# Shaping a nanobody against a DUF3168 domain-containing protein

The target was a DUF3168 domain-containing protein, possibly represented here by a single domain.

Target sequence: MARKGLTQIELEMYAALEELMGNTIKGTFYPSEVRPLEATTEDAVLTVSNATADQIQEGRARLNIYVPDINNGGESLVPDKGRLAELEAITDTVVEKLNEADTAYTFDLFQATATIAVPGKSEHFVNIGIHFKLATFSN

The site was mostly helical. One part ran from Leu20 through Thr24 into a loop bearing Ile25 and Lys26. The other spanned Gly82 to Lys97, mixing charged residues such as Arg83 and Glu86 with nonpolar ones such as Ala89 and Ile90.

Starting nanobody (VHH): EVQLVESGGGVVQPGGSLRLSCVASRIGYRINFAAWYRQTPGNQRDWLATIYSGGNTSYADSVKGRFTVSRDNAKNTVYLQMNSLRPEDTALYYCRDSKNDYWGQGTLVTVSS

Residues are numbered sequentially along each chain, without an antibody numbering scheme. All structures and changes in binding came from computer prediction, with nothing measured at the bench. Each variant was built on the best design so far, called the parent.

## 1. Arg96 to Asn

Changing Arg96 to Asn in the binder's CDR3 gave a poorer predicted binder than the starting design. Arginine had formed a salt bridge with target Glu86, despite lying near the positive target Arg83. The variant could not be placed reliably, suggesting that the attraction had outweighed the repulsion.

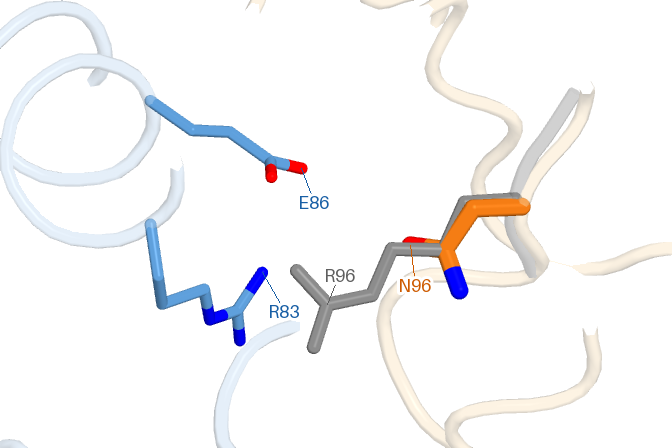
Arg96 to Asn, with the old side chain in gray, the new one in orange, and target Arg83 and Glu86 in blue. Here and below, any dashes link polar atoms that lie close in one sampled model; some don't hold up in repeat predictions, and the text doesn't count them.

## 2. Asp101 to Tyr

Asp101 to Tyr, also in CDR3, scored far below the parent. Aspartate had rested against target Lys26 in a salt bridge, which a bulky, neutral ring cannot reproduce. That loss may explain why no convincing complex emerged.

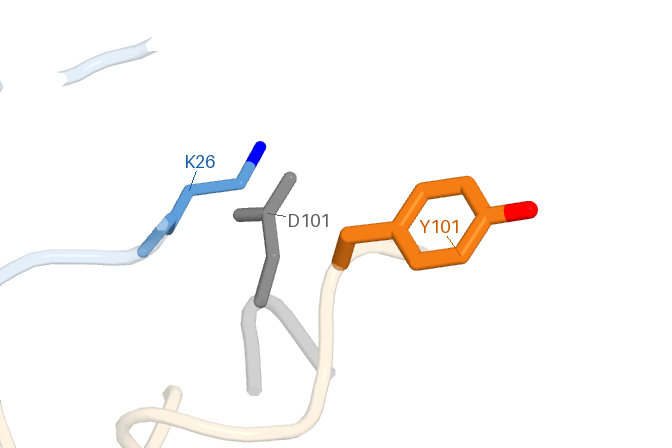
Asp101 to Tyr, overlaid on the parent's pose beside target Lys26.

## 3. Phe33 to Met

The CDR1 substitution Phe33 to Met scored above the parent and was kept. Phenylalanine had lain against target Asn23 and Thr24, whereas methionine touched Thr24, Arg83 and Glu86. Its flexible chain may have fitted better between the two parts of the site. Binder Lys99 also gained packing against target Ile25.

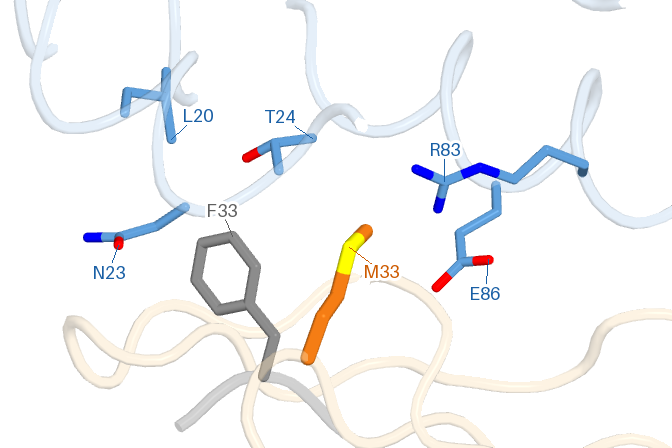
Phe33 to Met among target Leu20, Asn23, Thr24, Arg83 and Glu86.

## 4. Tyr52 to Gln, Asn56 to Arg and Ser98 to Phe

Combining Tyr52 to Gln and Asn56 to Arg in CDR2 with Ser98 to Phe in CDR3 made a much poorer predicted binder. In the parent, Tyr52 had contacted target Ile90, while Asn56 and Ser98 had hydrogen-bonded to target Glu96 and Glu86, respectively. The variant's placement was uncertain. Lost nonpolar contact or crowding near Glu86 could have contributed, but no single substitution could be blamed.

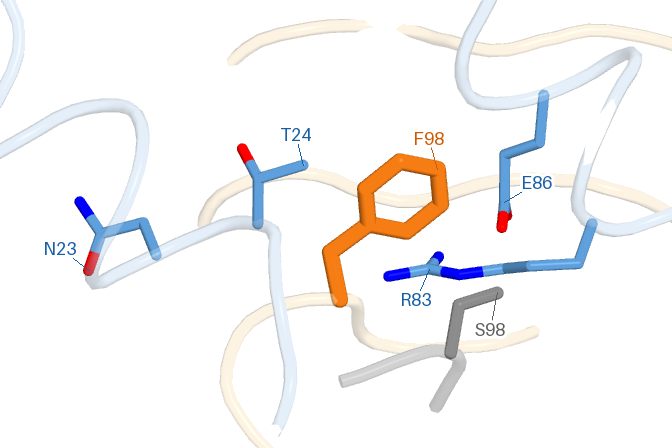
Ser98 to Phe near target Asn23, Thr24, Arg83 and Glu86.

## 5. Tyr52 to Leu

Tyr52 to Leu produced a better predicted binder, which became the parent. The aromatic ring had leaned on target Ile90, and leucine settled against target Thr93. A compact, branched hydrophobic side chain may have suited this helical surface better.

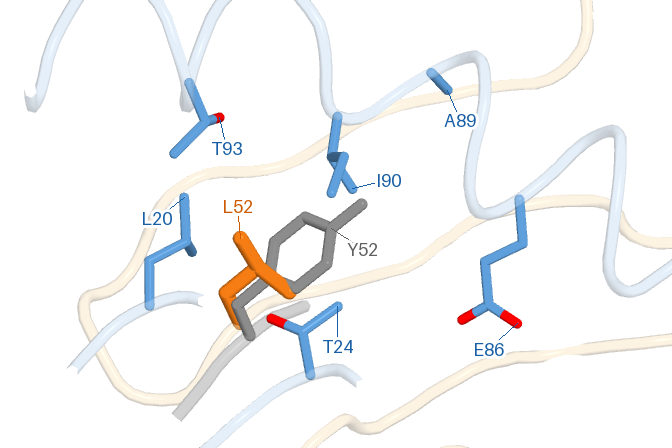
Tyr52 to Leu with surrounding target residues, including Ile90 and Thr93.

## 6. Asn32 to Lys

With Asn32 to Lys in CDR1, the variant scored above the parent and replaced it. Both side chains only grazed target Asn23, so the contacts did not explain the gain.

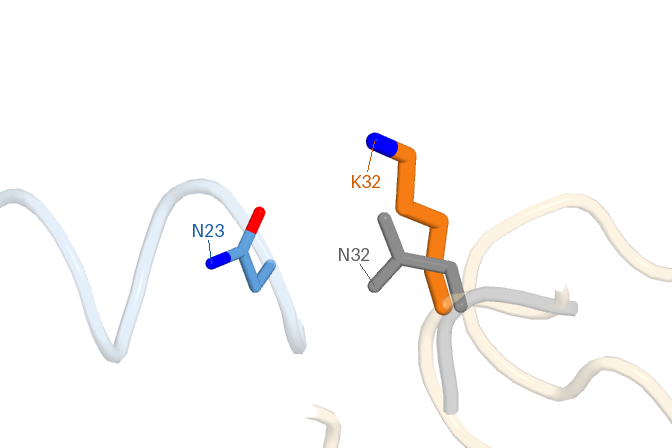
Asn32 to Lys beside target Asn23.

## 7. Thr50 to Asn, Ser58 to Gly and Arg96 to Lys

Thr50 to Asn and Ser58 to Gly in CDR2, together with Arg96 to Lys, scored above the parent, and all three were carried forward. Threonine had hydrogen-bonded to target Glu86; asparagine bonded to that residue's backbone and stayed packed against it. Glycine gave up most of serine's contact with target Ala89. Arg96 had by then sat near the like-charged target Lys26, whereas its replacement formed a salt bridge with Glu86.

Binder Ala35 and Tyr37 also closed against Glu86, and Tyr37 bonded to the backbone of target Gly82. Meanwhile, binder Gln44, Trp47 and Lys99 lost packing against target Asn72, Gly82 and Ile25, respectively. The interface seemed to tighten around Glu86, although this variant alone could not apportion the credit.

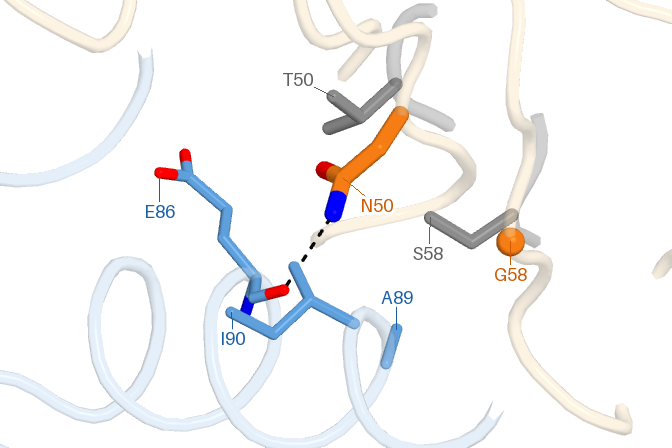
Thr50 to Asn and Ser58 to Gly alongside target Glu86, Ala89 and Ile90.

## 8. Lys99 to Arg

Lys99 to Arg in CDR3 scored about level with the parent and was not kept. Both residues bonded to the backbone of target Gly22 and lay against Asn23 and Thr24. Arginine added a hydrogen bond to the backbone of target Ile25 without evident benefit, so either long, positive side chain appeared adequate.

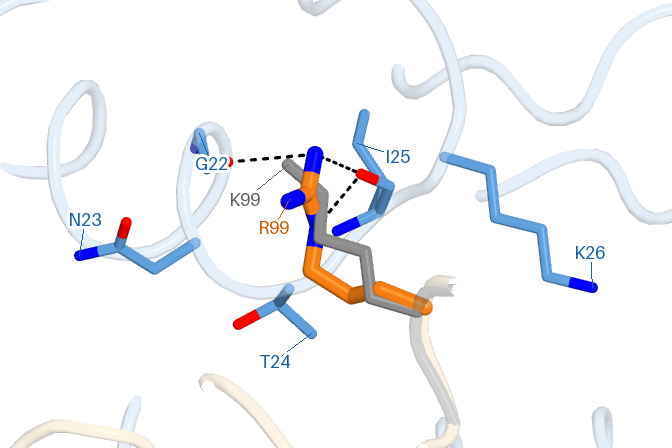
Lys99 to Arg along the target stretch from Gly22 to Lys26.

## 9. Ser98 to Ala

Ser98 to Ala left predicted binding essentially unchanged, and serine stayed. The hydroxyl's hydrogen bond to target Glu86 disappeared, while alanine's backbone bonded to target Arg83. Either the new bond compensated, or the original had contributed little.

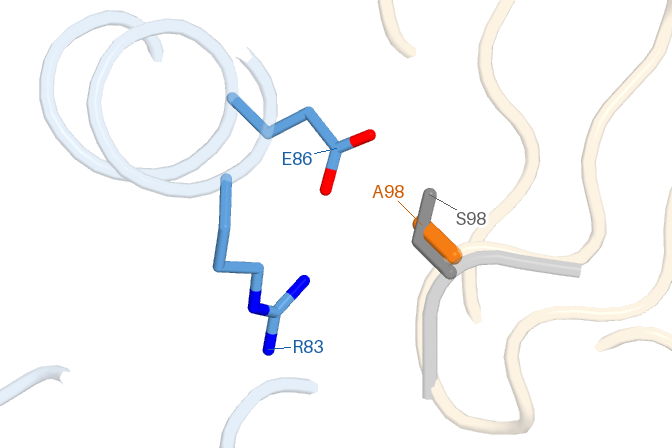
Ser98 to Ala next to target Arg83 and Glu86.

## 10. Asp101 to Pro

The Asp101 to Pro variant was a far poorer predicted binder. The salt bridge to target Lys26 vanished, and proline found no lasting contact. Binder Ser98 also lost its bond to target Glu86, though binder Gln44 regained contact with target Asn72. Proline may have distorted the loop, but the similar result with tyrosine pointed to the missing negative charge.

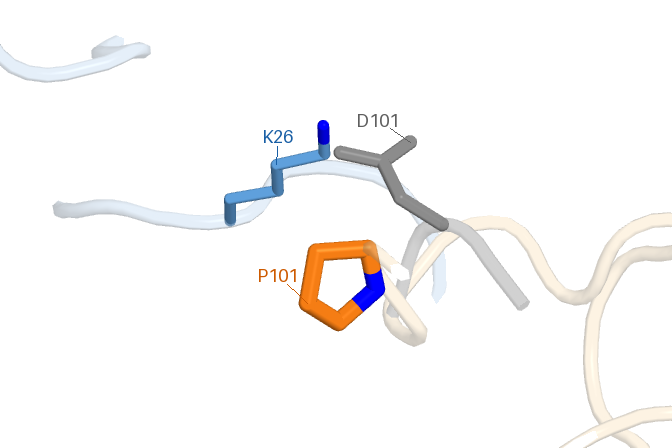
Asp101 to Pro near target Lys26.

## 11. Ser98 to Lys

Ser98 to Lys scored far below the parent. Serine had bonded to target Glu86, and a positive charge might seem a natural partner for that acid, yet no dependable arrangement was predicted. Lysine was probably too long for the space, and target Arg83 may have repelled it.

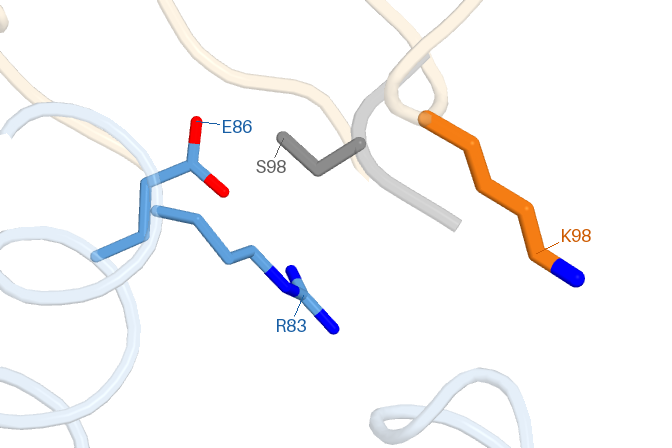
Ser98 to Lys, superimposed on the parent's pose with target Arg83 and Glu86.

## 12. Ser98 to Arg

Changing Ser98 to Arg gave a much poorer predicted binder. Where serine had fitted beside target Glu86, arginine left the complex poorly defined. Since alanine had been tolerated, added bulk or positive charge was a likelier cause than the lost hydroxyl.

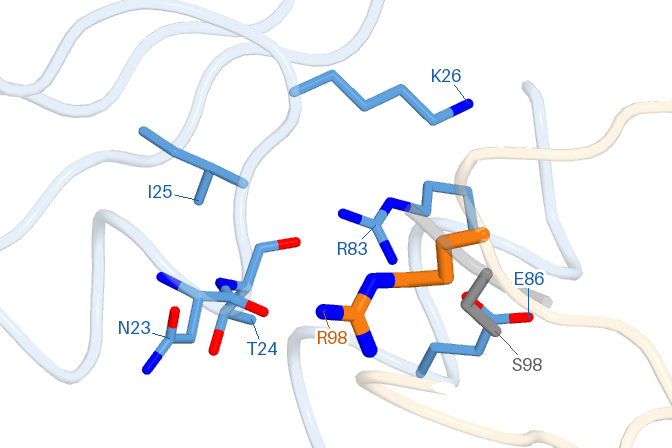
Ser98 to Arg, laid onto the parent's pose near target Asn23 through Lys26, Arg83 and Glu86.

## 13. Asn50 to Gly, Lys96 to Arg and Lys99 to Ser

Together, Asn50 to Gly, Lys96 to Arg and Lys99 to Ser scored far below the parent. The first two positions had engaged target Glu86, and the third had contacted target Gly22 through Thr24. No trustworthy placement remained, perhaps because both parts of the site were disturbed at once. Arg96 had been workable earlier, but the individual effects could not be separated.

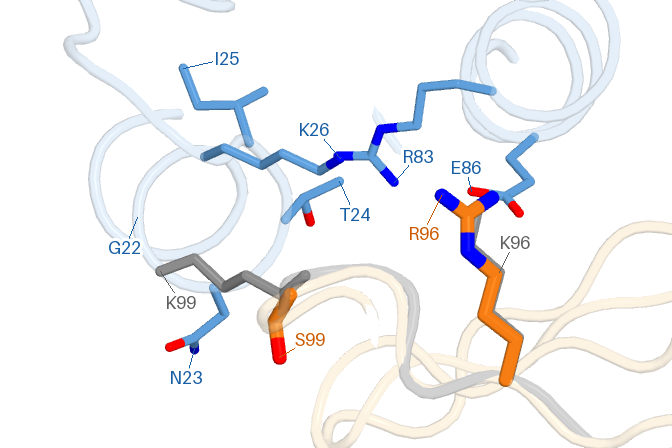
Lys99 to Ser and Lys96 to Arg, overlaid on the parent's pose with target Gly22 through Lys26, Arg83 and Glu86.

## 14. Asn56 to His

Asn56 to His was a comparable predicted binder, so the parent stood. Histidine preserved the contact with target Thr93 and added a hydrogen bond to target Glu96. Such bonds compete with water, which may be why this one brought no clear gain.

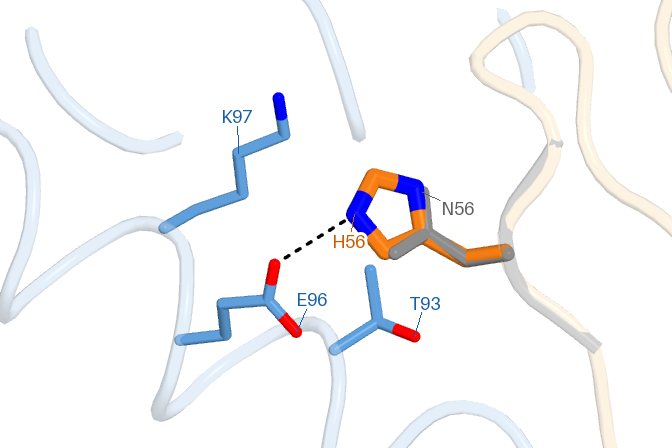
Asn56 to His beside target Thr93, Glu96 and Lys97.

## 15. Ser53 to His

In CDR2, Ser53 to His scored much like the parent and was set aside. Histidine still touched target Asn23 but lacked serine's hydrogen bond to it, suggesting that this bond was dispensable.

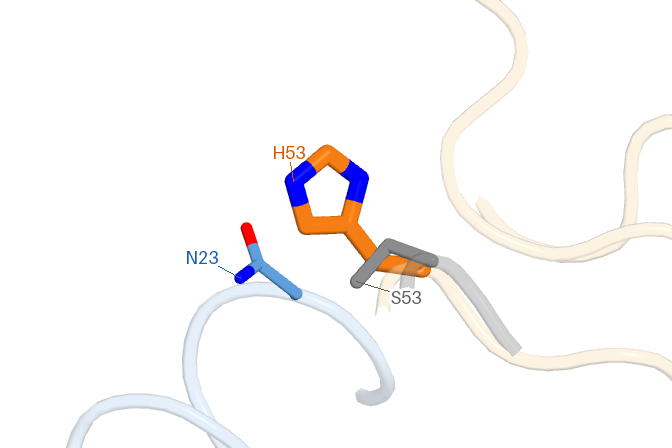
Ser53 to His next to target Asn23.

## 16. Leu52 to Ala

Leu52 to Ala made a far poorer predicted binder. Leucine had covered both target Ile90 and Thr93 in this parent, while alanine held no consistent contact. New packing of binder Lys96 against target Glu86, and a backbone bond from binder Ser98 to target Arg83, did not compensate. The position apparently needed enough nonpolar bulk to reach the helix.

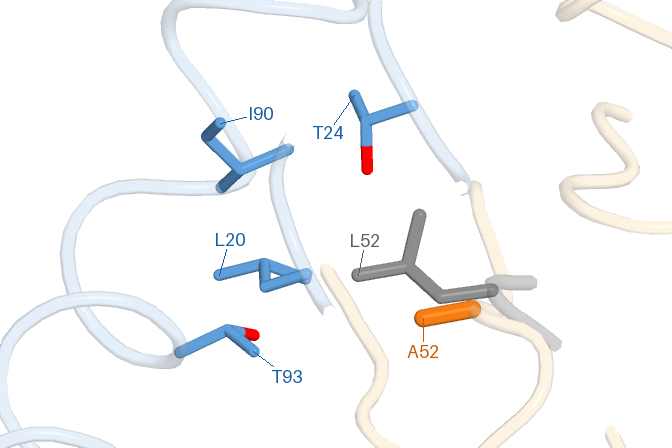
Leu52 to Ala among target Leu20, Thr24, Ile90 and Thr93.

## 17. Asn50 to Thr

Asn50 to Thr, which restored the starting residue, scored below the parent. Threonine still touched and hydrogen-bonded to target Glu86, but the bond to its backbone was gone. Binder Ala35 and Tyr37 also lost their contacts with Glu86, while binder Gln44 regained target Asn72. This reversal isolated one substitution from variant 7 and indicated that asparagine helped, possibly by seating its neighbors around Glu86.

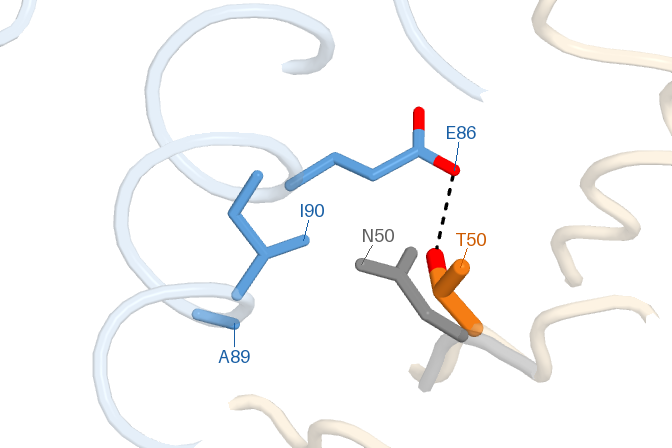
Asn50 to Thr alongside target Glu86, Ala89 and Ile90.

## The final design

The best design was variant 7, a far better predicted binder than the start, with a confidently modelled interface. It carried Asn32 to Lys, Phe33 to Met, Thr50 to Asn, Tyr52 to Leu, Ser58 to Gly and Arg96 to Lys.

Final sequence: EVQLVESGGGVVQPGGSLRLSCVASRIGYRIKMAAWYRQTPGNQRDWLANILSGGNTGYADSVKGRFTVSRDNAKNTVYLQMNSLRPEDTALYYCKDSKNDYWGQGTLVTVSS

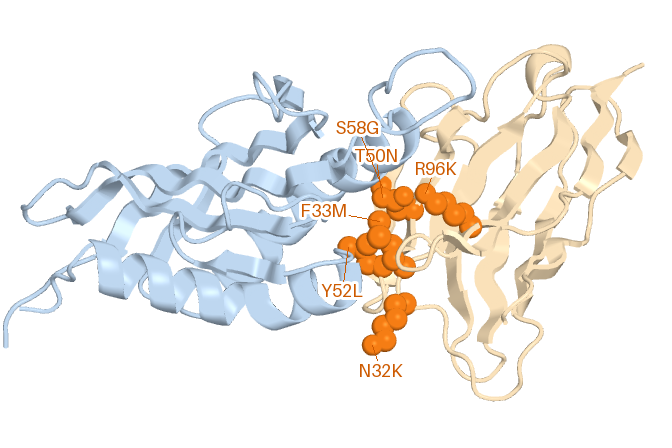
The final complex, with the target in pale blue, the binder in pale orange and the substituted side chains as orange spheres.

## What this target wants from a binder

The predictions favored surrounding target Glu86 with a positive side chain at binder position 96, hydrogen bonds from Asn50 and framework Tyr37, and packing from Met33, Ala35 and framework Trp47. They also favored an acidic residue at binder position 101 to pair with target Lys26, and a medium-sized hydrophobic residue at 52 against target Ile90 and Thr93.

Lysine and arginine served similarly at binder position 99, histidine was tolerated at 53 and 56, and lysine was preferred at 32 for no evident reason. Extra hydrogen bonds alone did not reliably improve predicted binding. The changes to avoid, by these predictions, were removing the charge at 96 or 101, trimming 52 to alanine, and putting a long, positive side chain at 98, where small serine or alanine fitted.